# Antibody variants against Sporosarcina globispora isomaltosyltransferase

The target sequence, from isomaltosyltransferase (ctsY): VEYEAEFGVQSGVSTNTNHAGYTGTGFVDGFETLGDNVAFDVSVKAAGTYTMKVRYSSGAGNGSRAIYVNNTKVTDLALPQTTSWDTWGTATFSVSLSTGLNTVKVSYDGTSSLGINFDNIAIV

The starting antibody Fv, with heavy (HC) and light (LC) chains each numbered sequentially: VH: EVQLVESGGGLVQPGRSLRLSCAASGFTFDDYAIHWVRLAPGKGLEWVSGISYDSGSIGYADSVKGRFTISRDNAKNSLYLQMNSLRAEDTALYYCAKDTMFRKESYAFDVWGQGTTVTVSS VL: QSVVTQPPSASGSLGQSVTISCTGTSSDVGGWRYVSWYQQHPGKAPKLMITKVSKRPSGVPDRFSGSKSGNTASLTVSGLQAEDEADYYCSSYAGSNLVFGGGTKLTVL

Predicted starting complex, target first:
């Protein structure tokens, strides 16, 4: 299941279309102030460890974003530089999810770096 | 002190060309997108063109596409606007403006120059 | 071609509040666009007052606030002071272009 970033709950960020190669109707950028994020309601039938992936572009260098699940930080996800802002990479992380509804956030916090273009997030 | 200083404006006849320059100081020029914005009597502010920190992304307003070319020389901390086939409606005060965001576009401009006047008249 | 509409003028008395609107379409102001507001006094360069709809840059008084609902962004200036008399412009990203509103002249009575 893929969650398009532009359909997540956006806080301090915005949907743009000024770079090519995104899925859906756009991508999200504008991560610049602490706490800027996109949140998703992710529902699973069983508690357990899941692998998730982020599709992104990071044209200025090696970026990072914090991942929160149910308001608890679970990792700082590395987002290696892409060859351009029109080139997209994927980054994966493992996360423990509870049965039923989980809130997953891709967030700019005190350990995050650089602007990025965020296209979608998915359970692998 | 963060500064942008525009130059190269003047009075020209329709159909002619001008080249505007913008000199930057007091910040790391090659970390920010820079834009041209113009102010015309009766029309208010109009975004003209923008260029990313590394020149990898360039945008133009529809009113100037094909006639104006934006460029930058990061070694000289300078932004340029080549304006060809000038028209009366290009008459304006031209500002250069710095995007707020490090090495990405935000389309918000926190530092502006004082502007250089372009008058296109017979 | 995008059109972002502001009232050409607004006024309010000292100490009161005024709201300036910036109206576009779902492809301009609405939905998913950054909206910024600029103040411009005669003969001066514009000053960024609000970015990302509602965020104030450092040094902008908290009596300036921004919001958006549907296809309309709003700048509210509370506790009006004489120095607030100026032209105000909104801007929004529209397709591949940044678009300014036509500007609003704010008069403080």

All structures and changes in binding here come from computation, not measurement.

## K to T at HC position 104

What happens when threonine replaces this CDR-H3 lysine?

Prediction: A large loss of predicted binding, so the starting design remains the incumbent. HC K104 forms a salt bridge with target D29, hydrogen bonds to N117 and rests against W85, G115 and I116. The variant cannot be placed reliably, perhaps because threonine lacks lysine's reach and charge.

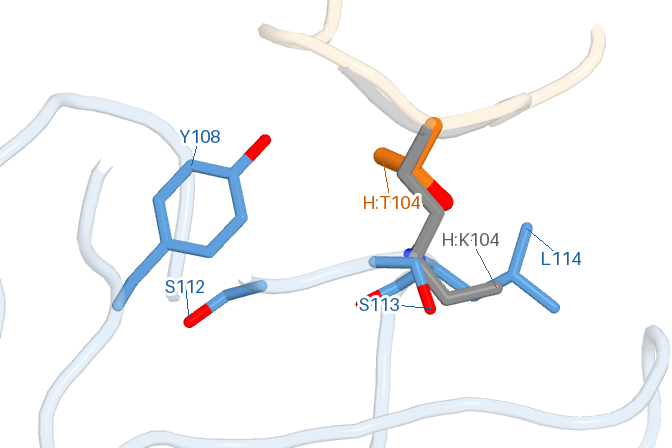
K to T at HC position 104 near target Y108, S112, S113 and L114, with the old binder overlaid on the new pose (old side chain gray, new orange, target blue). The close-ups each come from a single predicted structure, whose polar contacts are dashed; the text follows the consensus of the predictions, so the two can differ.

## Y to E at HC position 53, M to Y at HC position 101

How does an acid in CDR-H2 combine with a ring in CDR-H3?

Prediction: Modelled binding is far weaker, and both swaps are dropped. HC Y53 grazes target G59, A60 and W85, while HC M101 leans on target E32. With no dependable structure for the variant, neither swap can be singled out.

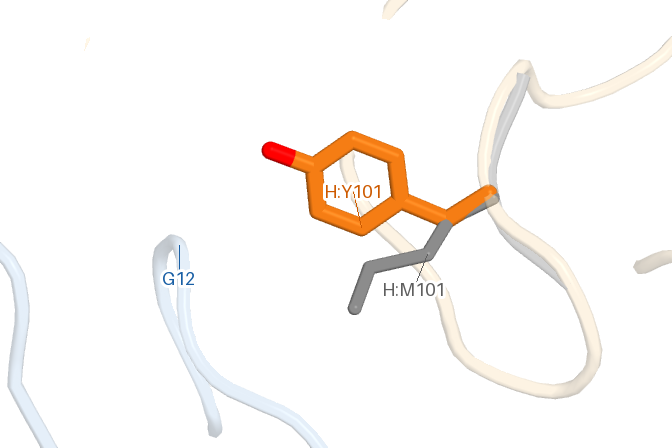
M to Y at HC position 101 near target G12, with the old binder overlaid on the new pose.

## M to R at HC position 101, K to Q at HC position 104

What if a positive charge moves along CDR-H3?

Prediction: The pair is expected to reduce affinity, so the incumbent stays. Arginine might in principle pair with target E32, methionine's neighbor, but glutamine cannot keep the salt bridge to D29. The variant's placement is too uncertain to separate these effects.

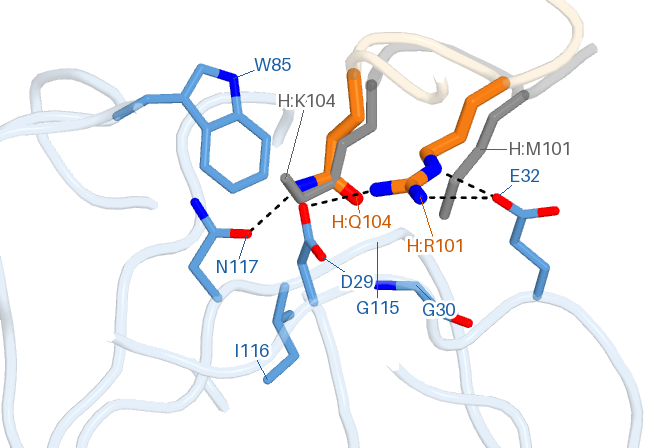
M to R at HC position 101 and K to Q at HC position 104, with target D29, E32, W85 and N117.

## Y to W at HC position 53, M to W at HC position 101

How do tryptophans fare at these positions?

Prediction: Computed binding is stronger, making this the incumbent. HC W53 settles against target W85, which tyrosine only brushes. Where methionine simply contacts target E32, HC W101 hydrogen bonds to it and covers D29 and G30. Nearby, HC F102 gains contact with target A60, and the HC R103 backbone bonds to target W85. The broad rings probably fill the interface better, though the credit belongs to the pair.

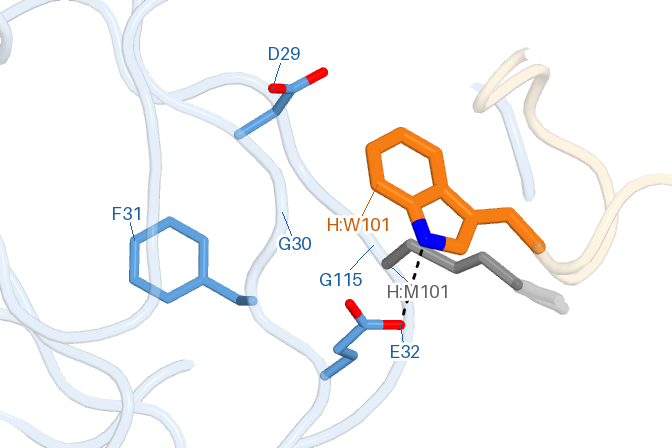
M to W at HC position 101, with target D29, G30, F31, E32 and G115.

## R to N at LC position 33, K to Y at LC position 52

What follows from removing positive charges in CDR-L1 and CDR-L2?

Prediction: Together the swaps are predicted to boost binding, and both carry forward. LC R33 makes a backbone hydrogen bond to target S14; asparagine lies against S14 and N16 and directs its backbone bond to N16.

LC position 52 gives up salt bridges with target E32 and D36 and bonds to the G12 and G30 backbones. Tyrosine instead contacts V13, S14 and G30 and hydrogen bonds to S14 and D29. LC W32 and Y34 also gain contact with target N18. This rearranged fit may outweigh the lost charge pairs.

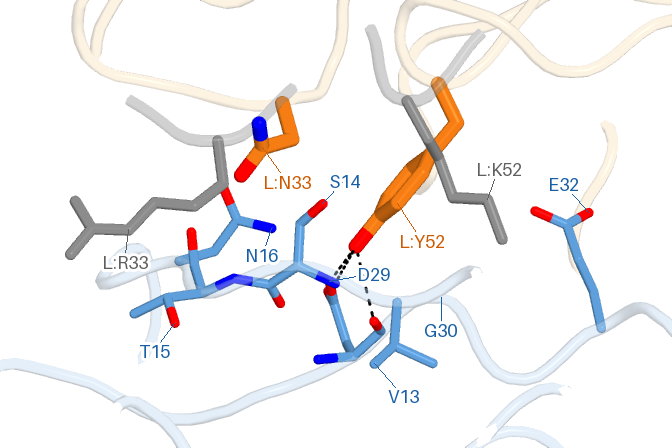
R to N at LC position 33 and K to Y at LC position 52, with target S14, N16, D29 and E32.

## T to M at LC position 51

What does a longer, nonpolar side chain do at this framework position?

Prediction: It brings a predicted loss and is set aside. Threonine has no steady target contact, and methionine only skims E32. LC K55 loses its salt bridge to that target residue, which may cost more than new contacts from HC K104 and E105 return.

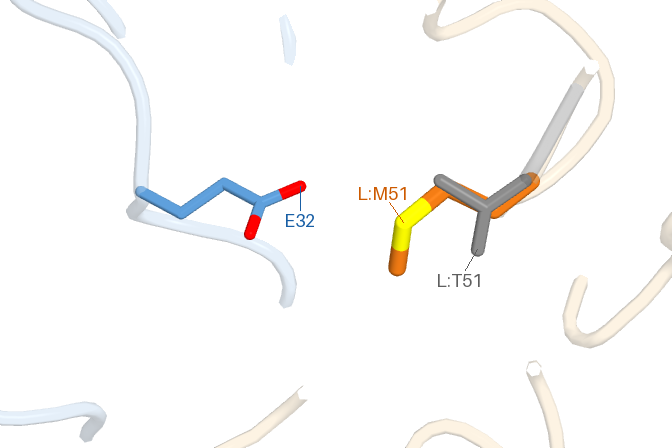
T to M at LC position 51, with target E32.

## T to R at LC position 51

How does a positive charge fare in the same place?

Prediction: Expected affinity is about the same, so threonine stays. Arginine adds a salt bridge with target E32, but LC W32 loses contact with target T17, and LC Y93 with target N18. The changes may cancel.

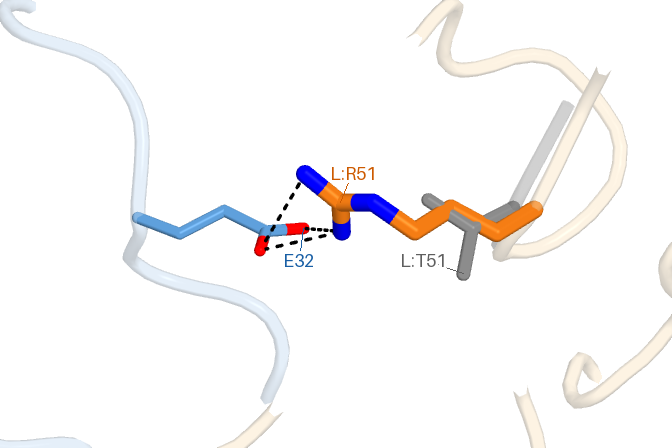
T to R at LC position 51, with target E32.

## Y to Q at LC position 52

What if this ring becomes a flexible amide?

Prediction: The swap is expected to enhance affinity and joins the incumbent. Tyrosine's packing and hydrogen bonds give way to faint contact with target S14, D29 and G30, so local contacts do not explain the gain. HC W101 does regain contact with target D29, suggesting that its neighbors may settle better.

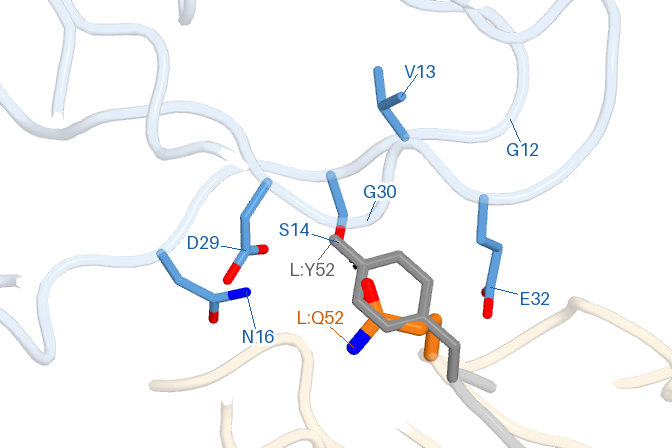
Y to Q at LC position 52, with target V13, S14, D29 and G30.

## F to K at HC position 102, Y to S at LC position 34

What happens when lysine and serine replace these aromatics?

Prediction: Modelled binding is much weaker, and the incumbent holds. HC F102 sits against target A60 and L114. LC Y34 spans target N16, N18 and D29, hydrogen bonding to N18 and D29. The variant has no trustworthy pose, and either swap could be responsible.

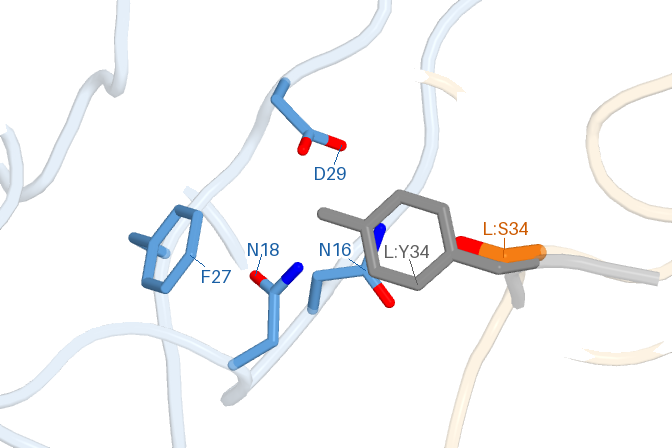
Y to S at LC position 34, with target N16, N18, F27 and D29.

## Q to H at LC position 52

How does histidine compare with glutamine?

Prediction: Histidine is predicted to diminish binding, so glutamine remains. Light contact with target S14, D29 and G30 is exchanged for a hydrogen bond to E32, and LC K55 gains one to target T33. These contacts do not account for the loss.

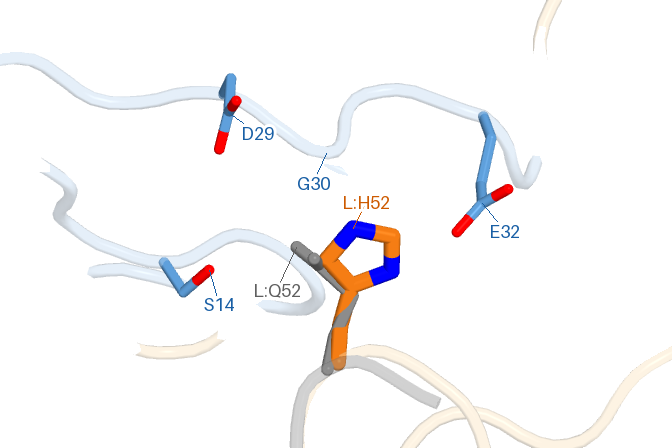
Q to H at LC position 52, with target S14, D29, G30 and E32.

## F to Y at HC position 102, W to F at LC position 32

What comes of trading these rings for other rings?

Prediction: A predicted gain, and a new incumbent. HC Y102 keeps phenylalanine's contacts with target A60 and L114. The smaller LC F32 stays against target N18 but lets go of T17. The contacts offer no clear cause, and neither swap is tested alone.

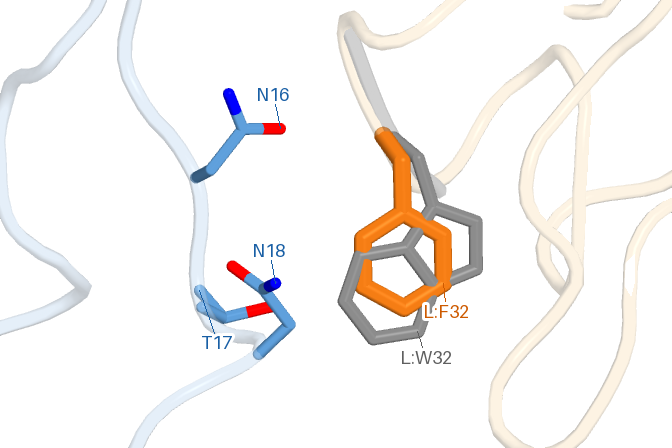
W to F at LC position 32, with target N16, T17 and N18.

## T to H at LC position 51

What does a polar ring do at this framework site?

Prediction: Computed binding is essentially unchanged, and threonine is kept. In this incumbent it just brushes target E32. Histidine presses against E32 and hydrogen bonds to it, with no evident benefit.

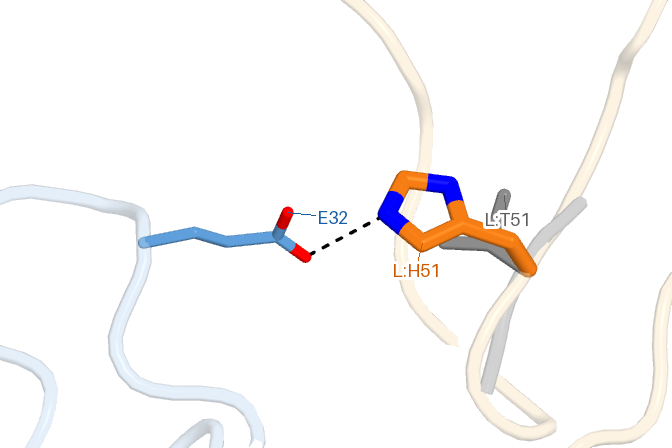
T to H at LC position 51, with target E32.

## K to T at HC position 104, in a new background

How does this swap fare now that its surroundings have changed?

Prediction: It is again expected to reduce affinity sharply, so lysine stays. HC K104 still pairs with target D29, bonds to N117 and lies against W85. Without it, the complex again cannot be modelled with confidence, suggesting that lysine acts as an anchor.

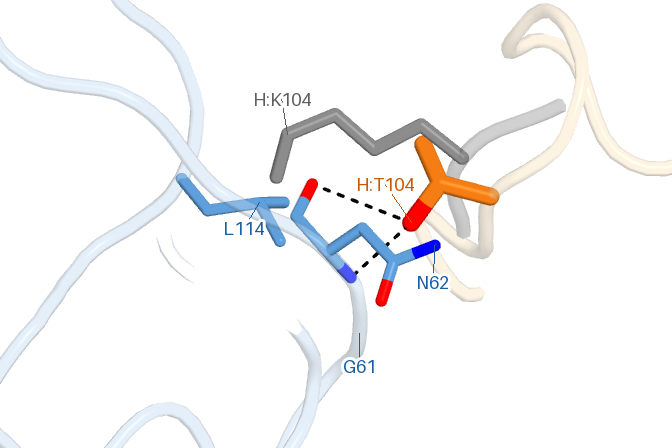
K to T at HC position 104 near target G61, N62 and L114, with the old binder overlaid on the new pose.

## R to S at HC position 103

What if the neighboring arginine shrinks to serine?

Prediction: The predicted loss is large, and the incumbent stands. HC R103 lies along target A60, with its backbone bonded to W85; serine bonds to the G115 backbone instead. HC W53 loses target W85, HC Y102 loses target A60, and LC N33 loses its packing with target S14. Some new contacts form, but arginine seems to help seat the wider interface.

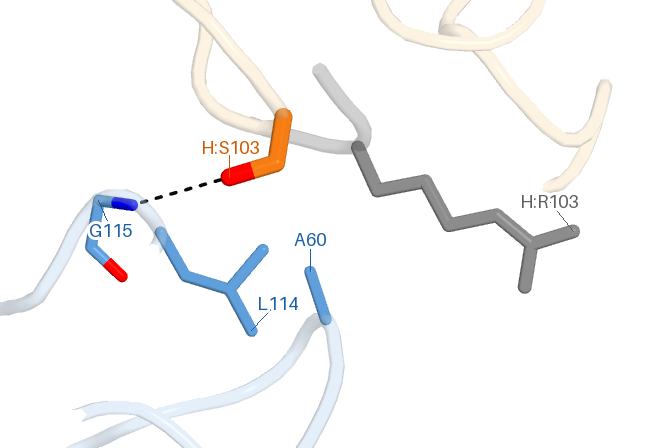
R to S at HC position 103, with target A60, L114 and G115.

## The resulting design

The best design carries Y to W at position 53, M to W at position 101 and F to Y at position 102 in the HC. Its LC carries W to F at position 32, R to N at position 33 and K to Q at position 52. Predicted binding is far stronger than at the start, and the interface is modelled with confidence.

Its sequence: VH: EVQLVESGGGLVQPGRSLRLSCAASGFTFDDYAIHWVRLAPGKGLEWVSGISWDSGSIGYADSVKGRFTISRDNAKNSLYLQMNSLRAEDTALYYCAKDTWYRKESYAFDVWGQGTTVTVSS VL: QSVVTQPPSASGSLGQSVTISCTGTSSDVGGFNYVSWYQQHPGKAPKLMITQVSKRPSGVPDRFSGSKSGNTASLTVSGLQAEDEADYYCSSYAGSNLVFGGGTKLTVL

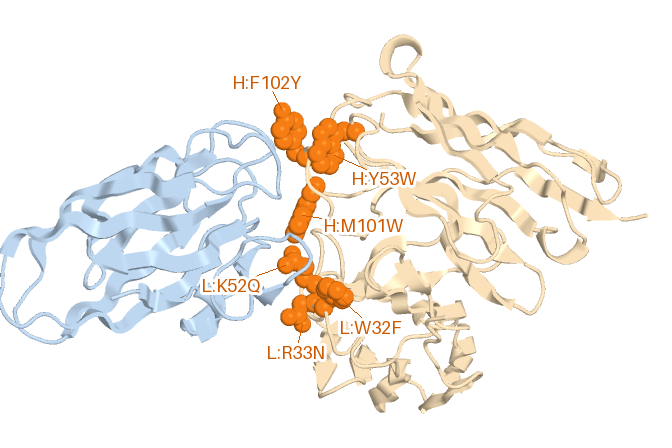
The whole complex, with the target pale blue, the binder pale orange and side chains that differ from the start as orange spheres.

## What this target wants from a binder

The predictions favor long, positive side chains at the heart of CDR-H3: HC K104 reaching target D29, W85 and N117, and HC R103 along target A60. Around them they favor aromatics, with HC W53 on target W85, HC W101 across target D29, G30 and E32, and HC Y102 against target A60 and L114.

On the light chain, the preferred design sets the rings of LC F32, Y34 and Y93 around target N18. Neutral amides, LC N33 and Q52, meet target S14, with Q52 hydrogen bonding to it in the final model. LC K55 supplies the positive charge for target E32 and D36. Support for the aromatics and LC N33 comes from paired swaps or contacts alone, so their individual worth is less certain.

The predictions argue against shortening HC R103 or K104, stripping the rings from HC position 102 and LC position 34 together, or replacing LC Q52 with tyrosine or histidine. They also give no reason to chase target E32 from LC position 51, where even an added salt bridge leaves expected affinity about the same.